Student: The binder covers a loop and a neighbouring helical stretch on a nucleotide-binding universal stress protein of the UspA family, from Niveibacterium.

The target sequence is MKILLATDGSAASLAAIDALLRALSFFAAPPALTLVTVHNPVPMTFATRHIESSALDRYYSDEGRIALAPAASRLRAAGLSFDEQVLVGQPAETIVAYAVDRGCDWIWLGARGHSVLEKVLVGSVAARVVQLAHCPVMVAR

The starting minibinder, 64 residues long, is MSEIKKRMKKDFLEKIDSKVGLTPSQRAEAERLFDEMAEELDEEELYYAAKGLAFYLIEKFRAQ

What is that surface like?

Tutor: The target offers nonpolar surface at P43, F46, I51 and Y59, alongside polar and charged groups such as N40, R49, H50, R58 and E63. The binder meets them with its second and third helices and the loop between. All the structures and binding effects we discuss are computed predictions rather than measurements.

Student: The first candidate is K51L, in the binder's third helix. The lysine lies against target Y59 and forms a salt bridge with target E63. What happens?

Tutor: This mutation is expected to reduce affinity, so the starting design remains the running best. Leucine still touches Y59 but cannot pair with E63, and the missing charge pair is the likely cost.

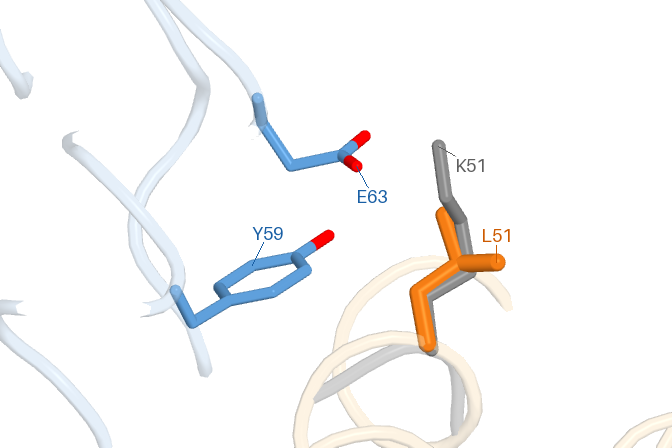
K51L beside target Y59 and E63, with the old side chain in gray, the new one in orange and target residues in blue. In every panel, a dashed line is a polar contact in that particular model; only those that persist from model to model count as bonds in the text.

Student: What about M37G with L41F? Binder M37, in the second helix, contacts target F46, while L41, in the binder's loop, contacts target P43.

Tutor: The modelled interaction gets much stronger, and this becomes the running best. The phenylalanine reaches both P43 and F46, while the glycine only grazes F46. Binder A49 also gains contact with F46, and binder E36 settles against target H50. Removing the methionine may make room for the aromatic rings to meet, but neither mutation can be credited alone.

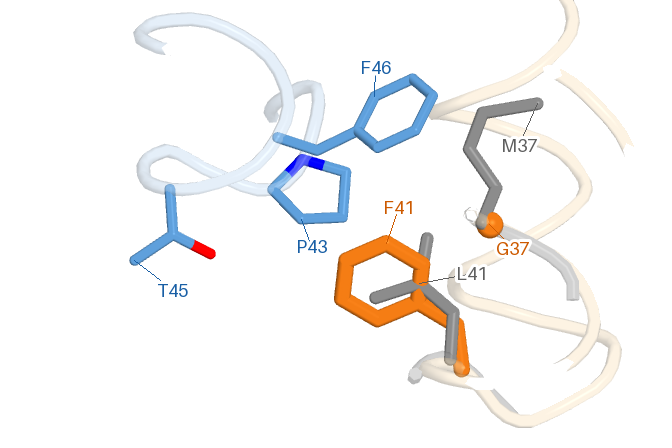
L41F and M37G with target P43, T45 and F46.

Student: With both carried forward, binder F41 sits against target P43 and F46. How does F41W fare?

Tutor: It is expected to reduce affinity sharply. Tryptophan keeps P43 but trades F46 for target T45, A47 and T48, with a hydrogen bond to T45. Binder L33 leaves target H50, and binder E36 loses its polar bonds to target R49 and H50. The larger ring probably disturbs the seating of the second helix.

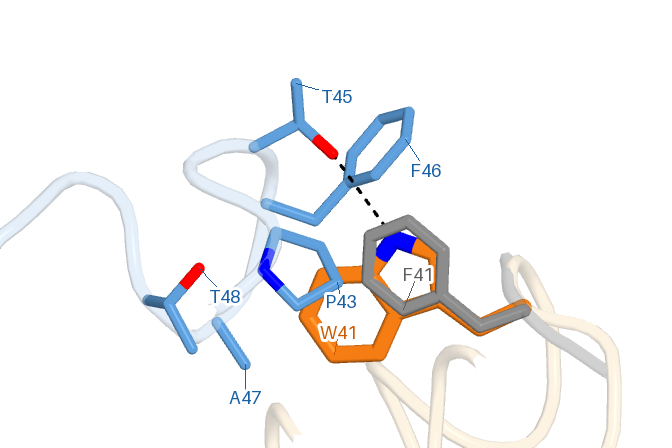
F41W among target P43, T45, F46, A47 and T48.

Student: Another candidate changes that same phenylalanine, F41Q, and adds Y56W. The tyrosine, in the third helix, touches target H50, I51, E52 and A55.

Tutor: Together they make the modelled interaction much weaker. Glutamine hydrogen-bonds to target T45 in place of the P43 and F46 contacts, and tryptophan retains only I51. Both sites lose packing, so either or both could be responsible.

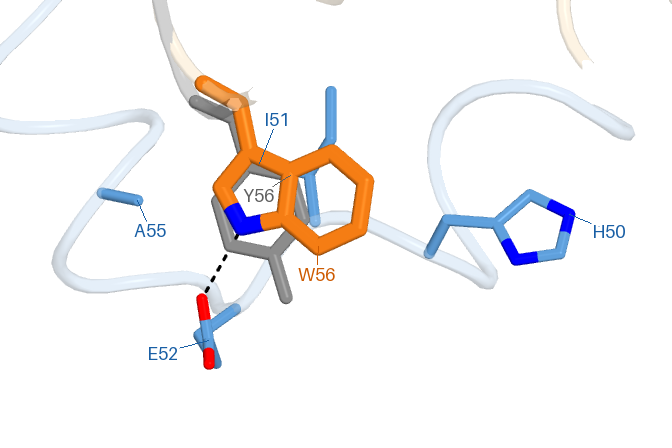
Y56W with target H50, I51, E52 and A55.

Student: And E36T with Y48L? Binder E36, in the second helix, has a salt bridge to target R49 and both touches and hydrogen-bonds to target H50. Binder Y48, in the third, rests on target N40 and hydrogen-bonds to it.

Tutor: Predicted affinity is about the same, and the running best stays. Threonine scarcely reaches H50, leucine touches N40 without the hydrogen bond, and binder E45 gains contact with target P43. The contacts do not explain why losing those polar bonds costs so little, though one mutation might offset the other.

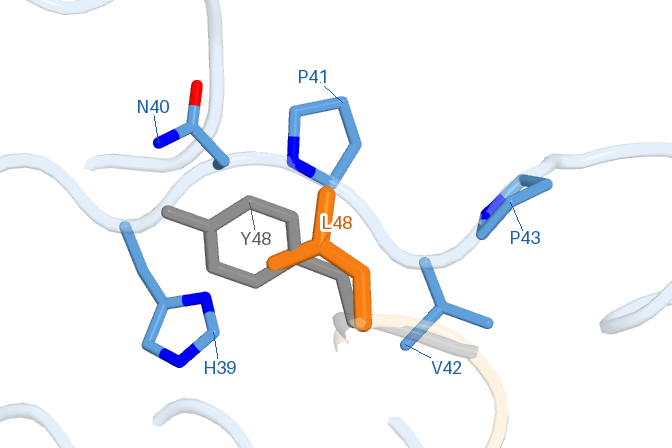
Y48L beside the target stretch from H39 to P43.

Student: In the running best, E45 in the third helix only brushes target P43. What does E45V do?

Tutor: It leaves the modelled interaction essentially unchanged and is not kept. Valine makes fuller contact with P43, while binder E36 loses its packing against target H50. A small gain and a small loss may cancel.

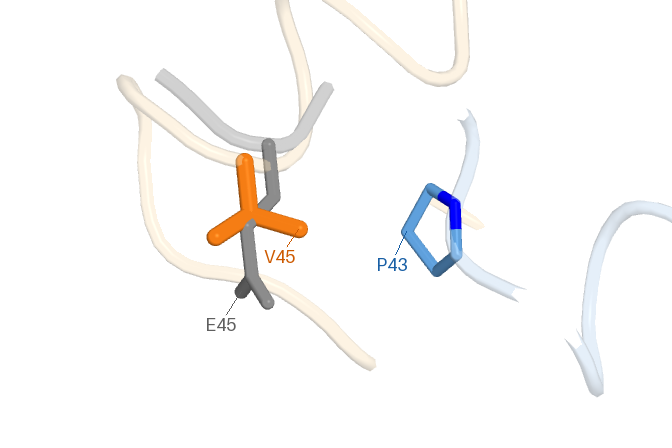
E45V next to target P43.

Student: How about E40R with Y48I? Binder E40, in the second helix, forms a salt bridge with target R49, and Y48 has its contact and hydrogen bond with target N40.

Tutor: The pair is expected to reduce affinity greatly. Arginine hydrogen-bonds to target T45 but puts a positive charge near R49, while isoleucine touches target N40 and V42. Turning attraction into repulsion is a plausible cause, although Y48I may contribute.

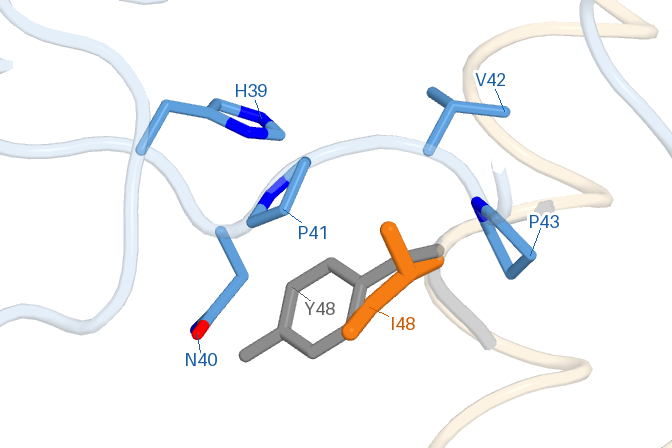
Y48I with target H39 through P43, including N40 and V42.

Student: Suppose the glutamate paired with target R49 changes alone, as E40Y.

Tutor: The modelled interaction gets much weaker. Tyrosine finds no lasting contact with the target, so nothing replaces the salt bridge. This suggests that the negative charge matters here, which also fits the candidate containing E40R.

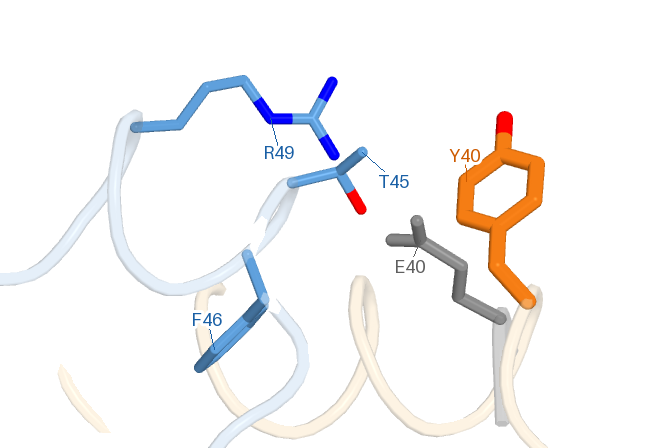
E40Y with target T45, F46 and R49.

Student: Binder F55, in the third helix, lies against target R58, Y59 and D62. What comes of F55L?

Tutor: That is expected to reduce affinity by a wide margin. The binder cannot be placed on the target with confidence, so there are no reliable new contacts to describe. Perhaps leucine cannot supply the broad, flat surface of the ring.

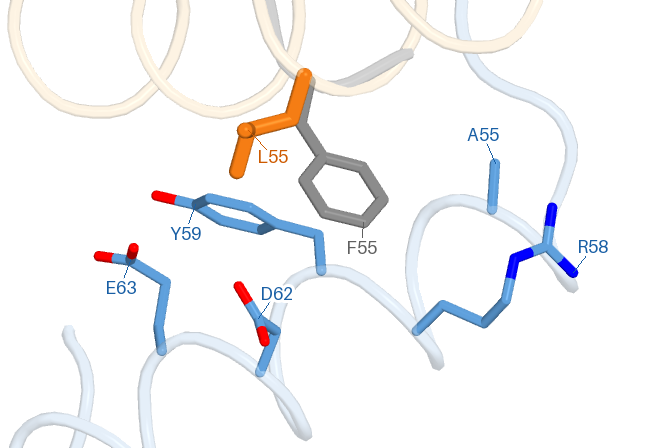
F55L laid onto the earlier design's pose, with target A55, R58, Y59, D62 and E63.

Student: Back at binder E36, which engages target R49 and H50, what is the effect of E36Q?

Tutor: The modelled interaction gets weaker. Glutamine preserves the hydrogen bond to H50 but loses the packing there and the salt bridge to R49. Losing the charge probably hurts, although the candidate with E36T and Y48L shows that it can be spared in some settings.

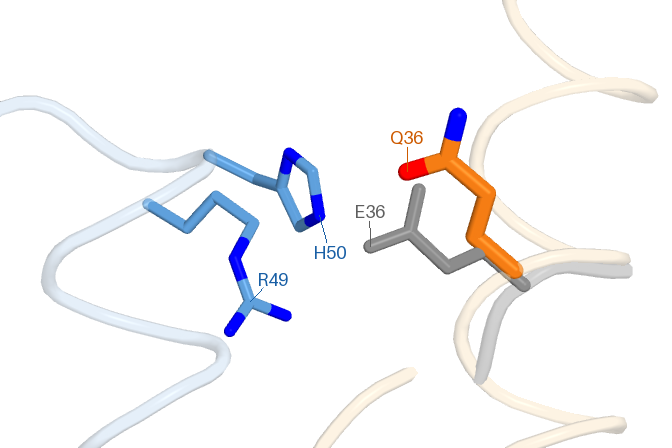
E36Q beside target R49 and H50.

Student: And E36W, replacing the same glutamate with a large aromatic side chain?

Tutor: It is expected to reduce affinity substantially. Tryptophan touches target F46, R49 and H50, but the glutamate's polar bonds are gone. Binder E40 also loses its bridge to R49, and binder Y56 its contact with H50. The bulk appears to disrupt its neighbours, outweighing the added surface.

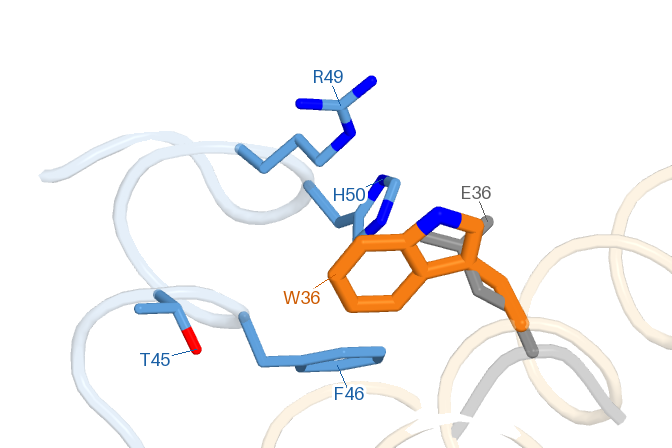
E36W among target T45, F46, R49 and H50.

Student: The binder's own A49, in the third helix, touches target P43 and F46. What happens with A49L?

Tutor: This mutation is expected to enhance affinity, and it joins M37G and L41F in the running best. Leucine contacts the same target residues, though binder Y56 loses touch with target H50. The larger side chain probably fills the space beside P43 and F46 more completely, burying more nonpolar surface.

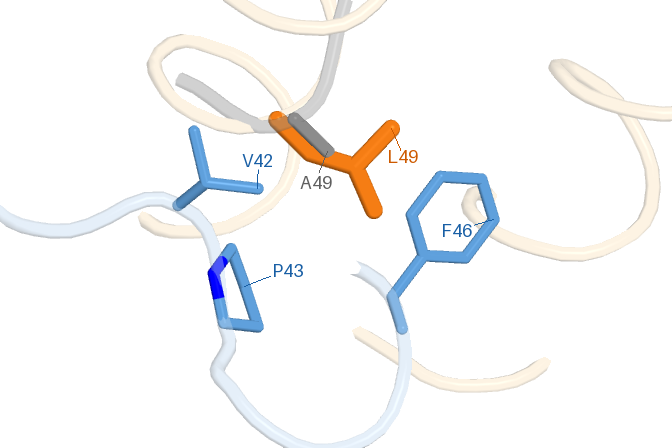
A49L with target V42, P43 and F46.

Student: On that background comes E36L with F55L. The glutamate still engages target R49 and H50, and the phenylalanine rests on target R58 and Y59.

Tutor: The modelled interaction gets far weaker, and the binder adopts a different pose. Its L36 now touches target F26 and its L55 touches target P136, both outside the original site. Changing a contact on each helix may leave too little to hold the earlier arrangement.

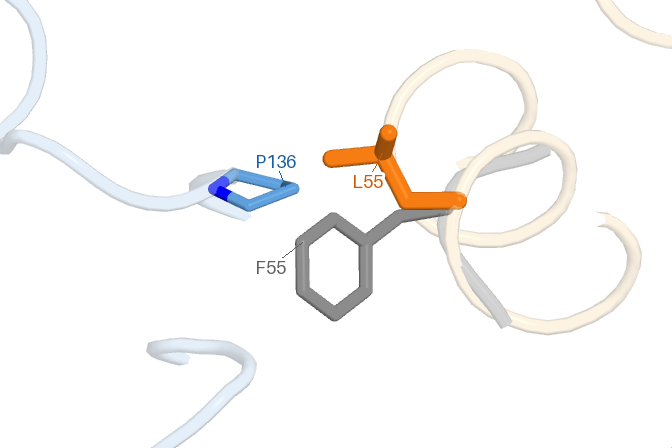
F55L near target P136, with the old binder laid onto the new pose.

Student: Binder Y56 now contacts target I51, E52 and A55. What about Y56R?

Tutor: Arginine here is expected to reduce affinity. It keeps I51 and forms a salt bridge with E52, but no longer lies against E52 and A55 as the ring does. A new charge pair must compete with water, and this one apparently does not repay the lost packing.

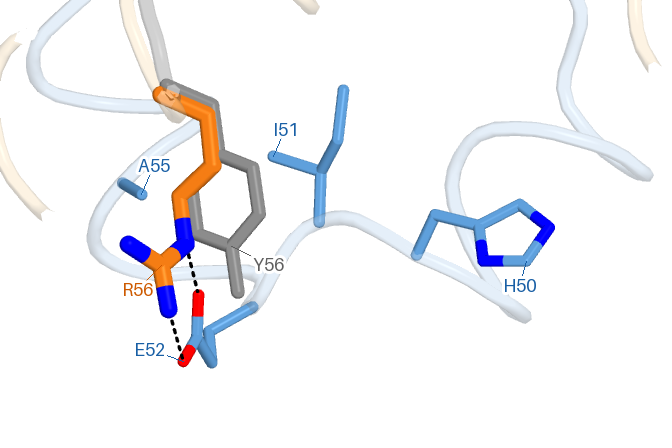
Y56R beside target H50, I51, E52 and A55.

Student: Consider G37D with L49F. Binder G37 hardly meets target F46, while binder L49 sits against target P43 and F46.

Tutor: The result is a much weaker modelled interaction. Aspartate touches and hydrogen-bonds to target T45, and phenylalanine contacts target P43, A47 and T48 but not F46. Binder L33 loses target H50, and binder E36 loses its polar bonds. The resemblance to F41W suggests crowding around F46, though the two mutations cannot be separated.

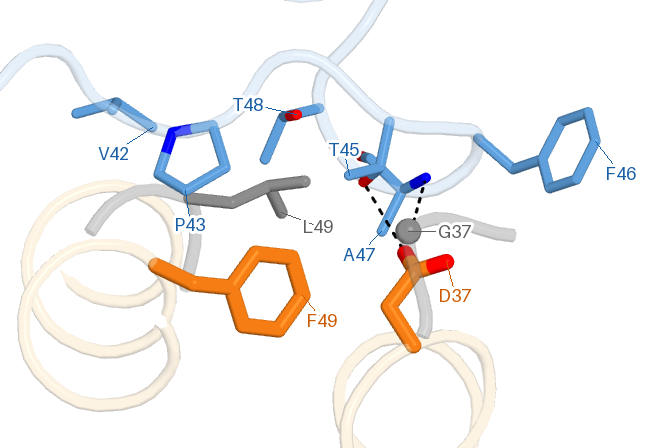
L49F and G37D with target V42, P43 and T45 through T48.

Student: What does F55L do alone, now that the running best includes A49L? The ring it replaces contacts target R58 and Y59.

Tutor: Again it is expected to reduce affinity sharply. Leucine keeps Y59 but loses R58, while binder Y48 picks up target H39. It seems to take an aromatic ring to span both R58 and Y59.

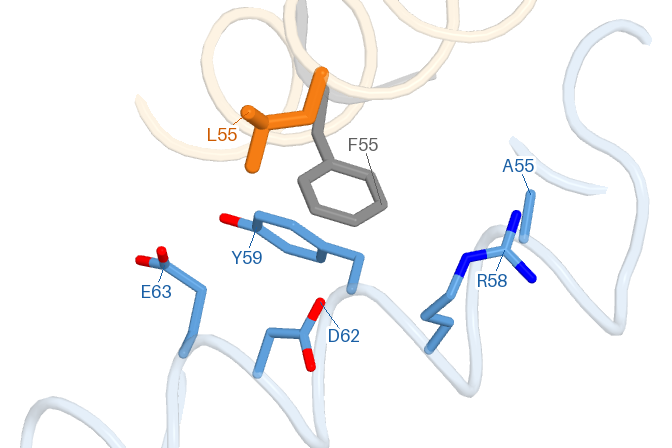
F55L with target A55, R58, Y59, D62 and E63.

Student: And F55Y, which adds a hydroxyl to that ring?

Tutor: Expected affinity holds about level, so phenylalanine stays. Tyrosine preserves the contacts with target R58 and Y59, and also touches and hydrogen-bonds to target D62. The ring likely does the main work, with the new bond merely replacing bonds to water.

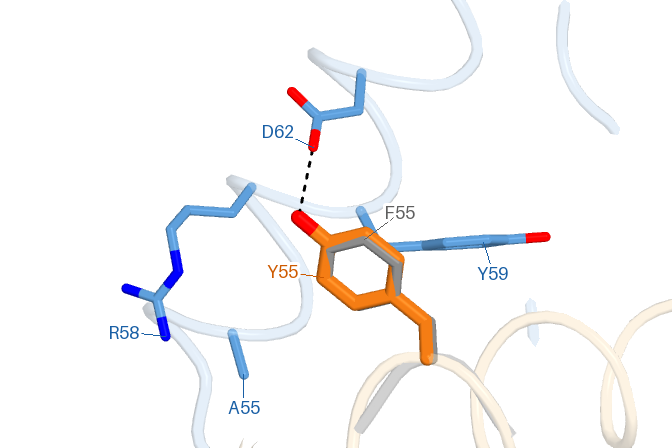
F55Y beside target A55, R58, Y59 and D62.

Student: Binder K51 still has its salt bridge to target E63. How does K51R compare?

Tutor: The modelled interaction is about as strong as before, and the mutation is not carried forward. Arginine makes the same bridge. Taken with K51L, this suggests that the positive charge matters more than which side chain carries it.

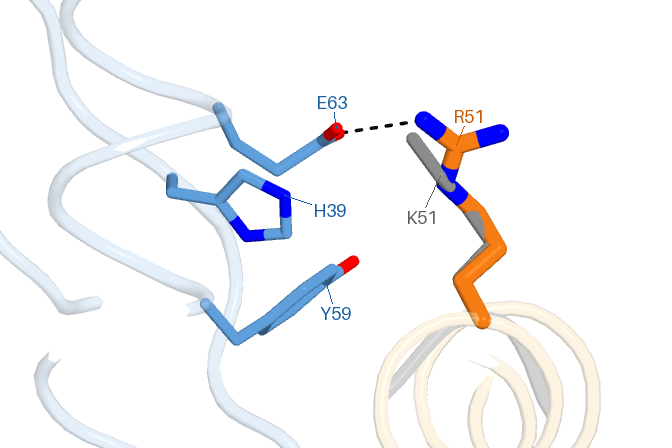
K51R with target H39, Y59 and E63.

Student: Which design is best overall?

Tutor: The one carrying M37G, L41F and A49L. Together they are expected to enhance affinity greatly over the start, and the interface is predicted with confidence.

Its sequence is MSEIKKRMKKDFLEKIDSKVGLTPSQRAEAERLFDEGAEEFDEEELYYLAKGLAFYLIEKFRAQ

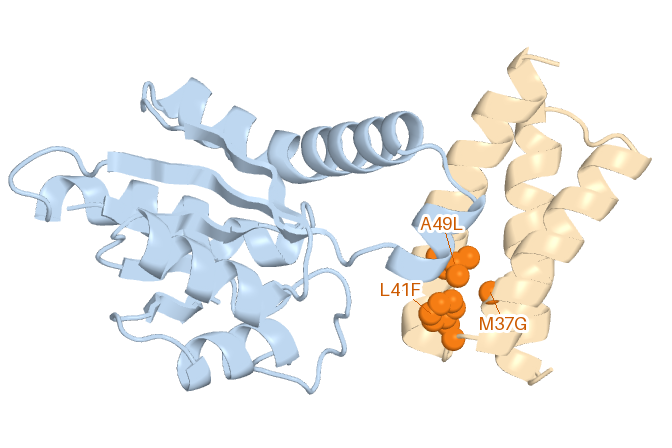
The whole final complex, with the target in pale blue, the binder in pale orange and the side chains that differ from the start as orange spheres.

Student: So what does this target want from a binder?

Tutor: The predictions favor snug nonpolar cover for target P43 and F46: phenylalanine at binder position 41, accompanied by glycine at 37, and leucine at 49. They also favor phenylalanine or tyrosine at binder 55, across target R58 and Y59, and tyrosine at binder 56, against target I51, E52 and A55.

Around those contacts they favor complementary charges, with binder E40 and, less strictly, E36 facing target R49, and lysine or arginine at binder 51 facing target E63. Binder L33, L53 and E59 meet target H50, F46 and R58 respectively, but no candidate tests them.

On the binder, the predictions argue against tryptophan at 36 or 41, G37D combined with L49F, leucine at 55, arginine at 56, and removing the charge at 40 or 51. Extra bulk appears useful where it fills out the existing fit without displacing neighbouring contacts.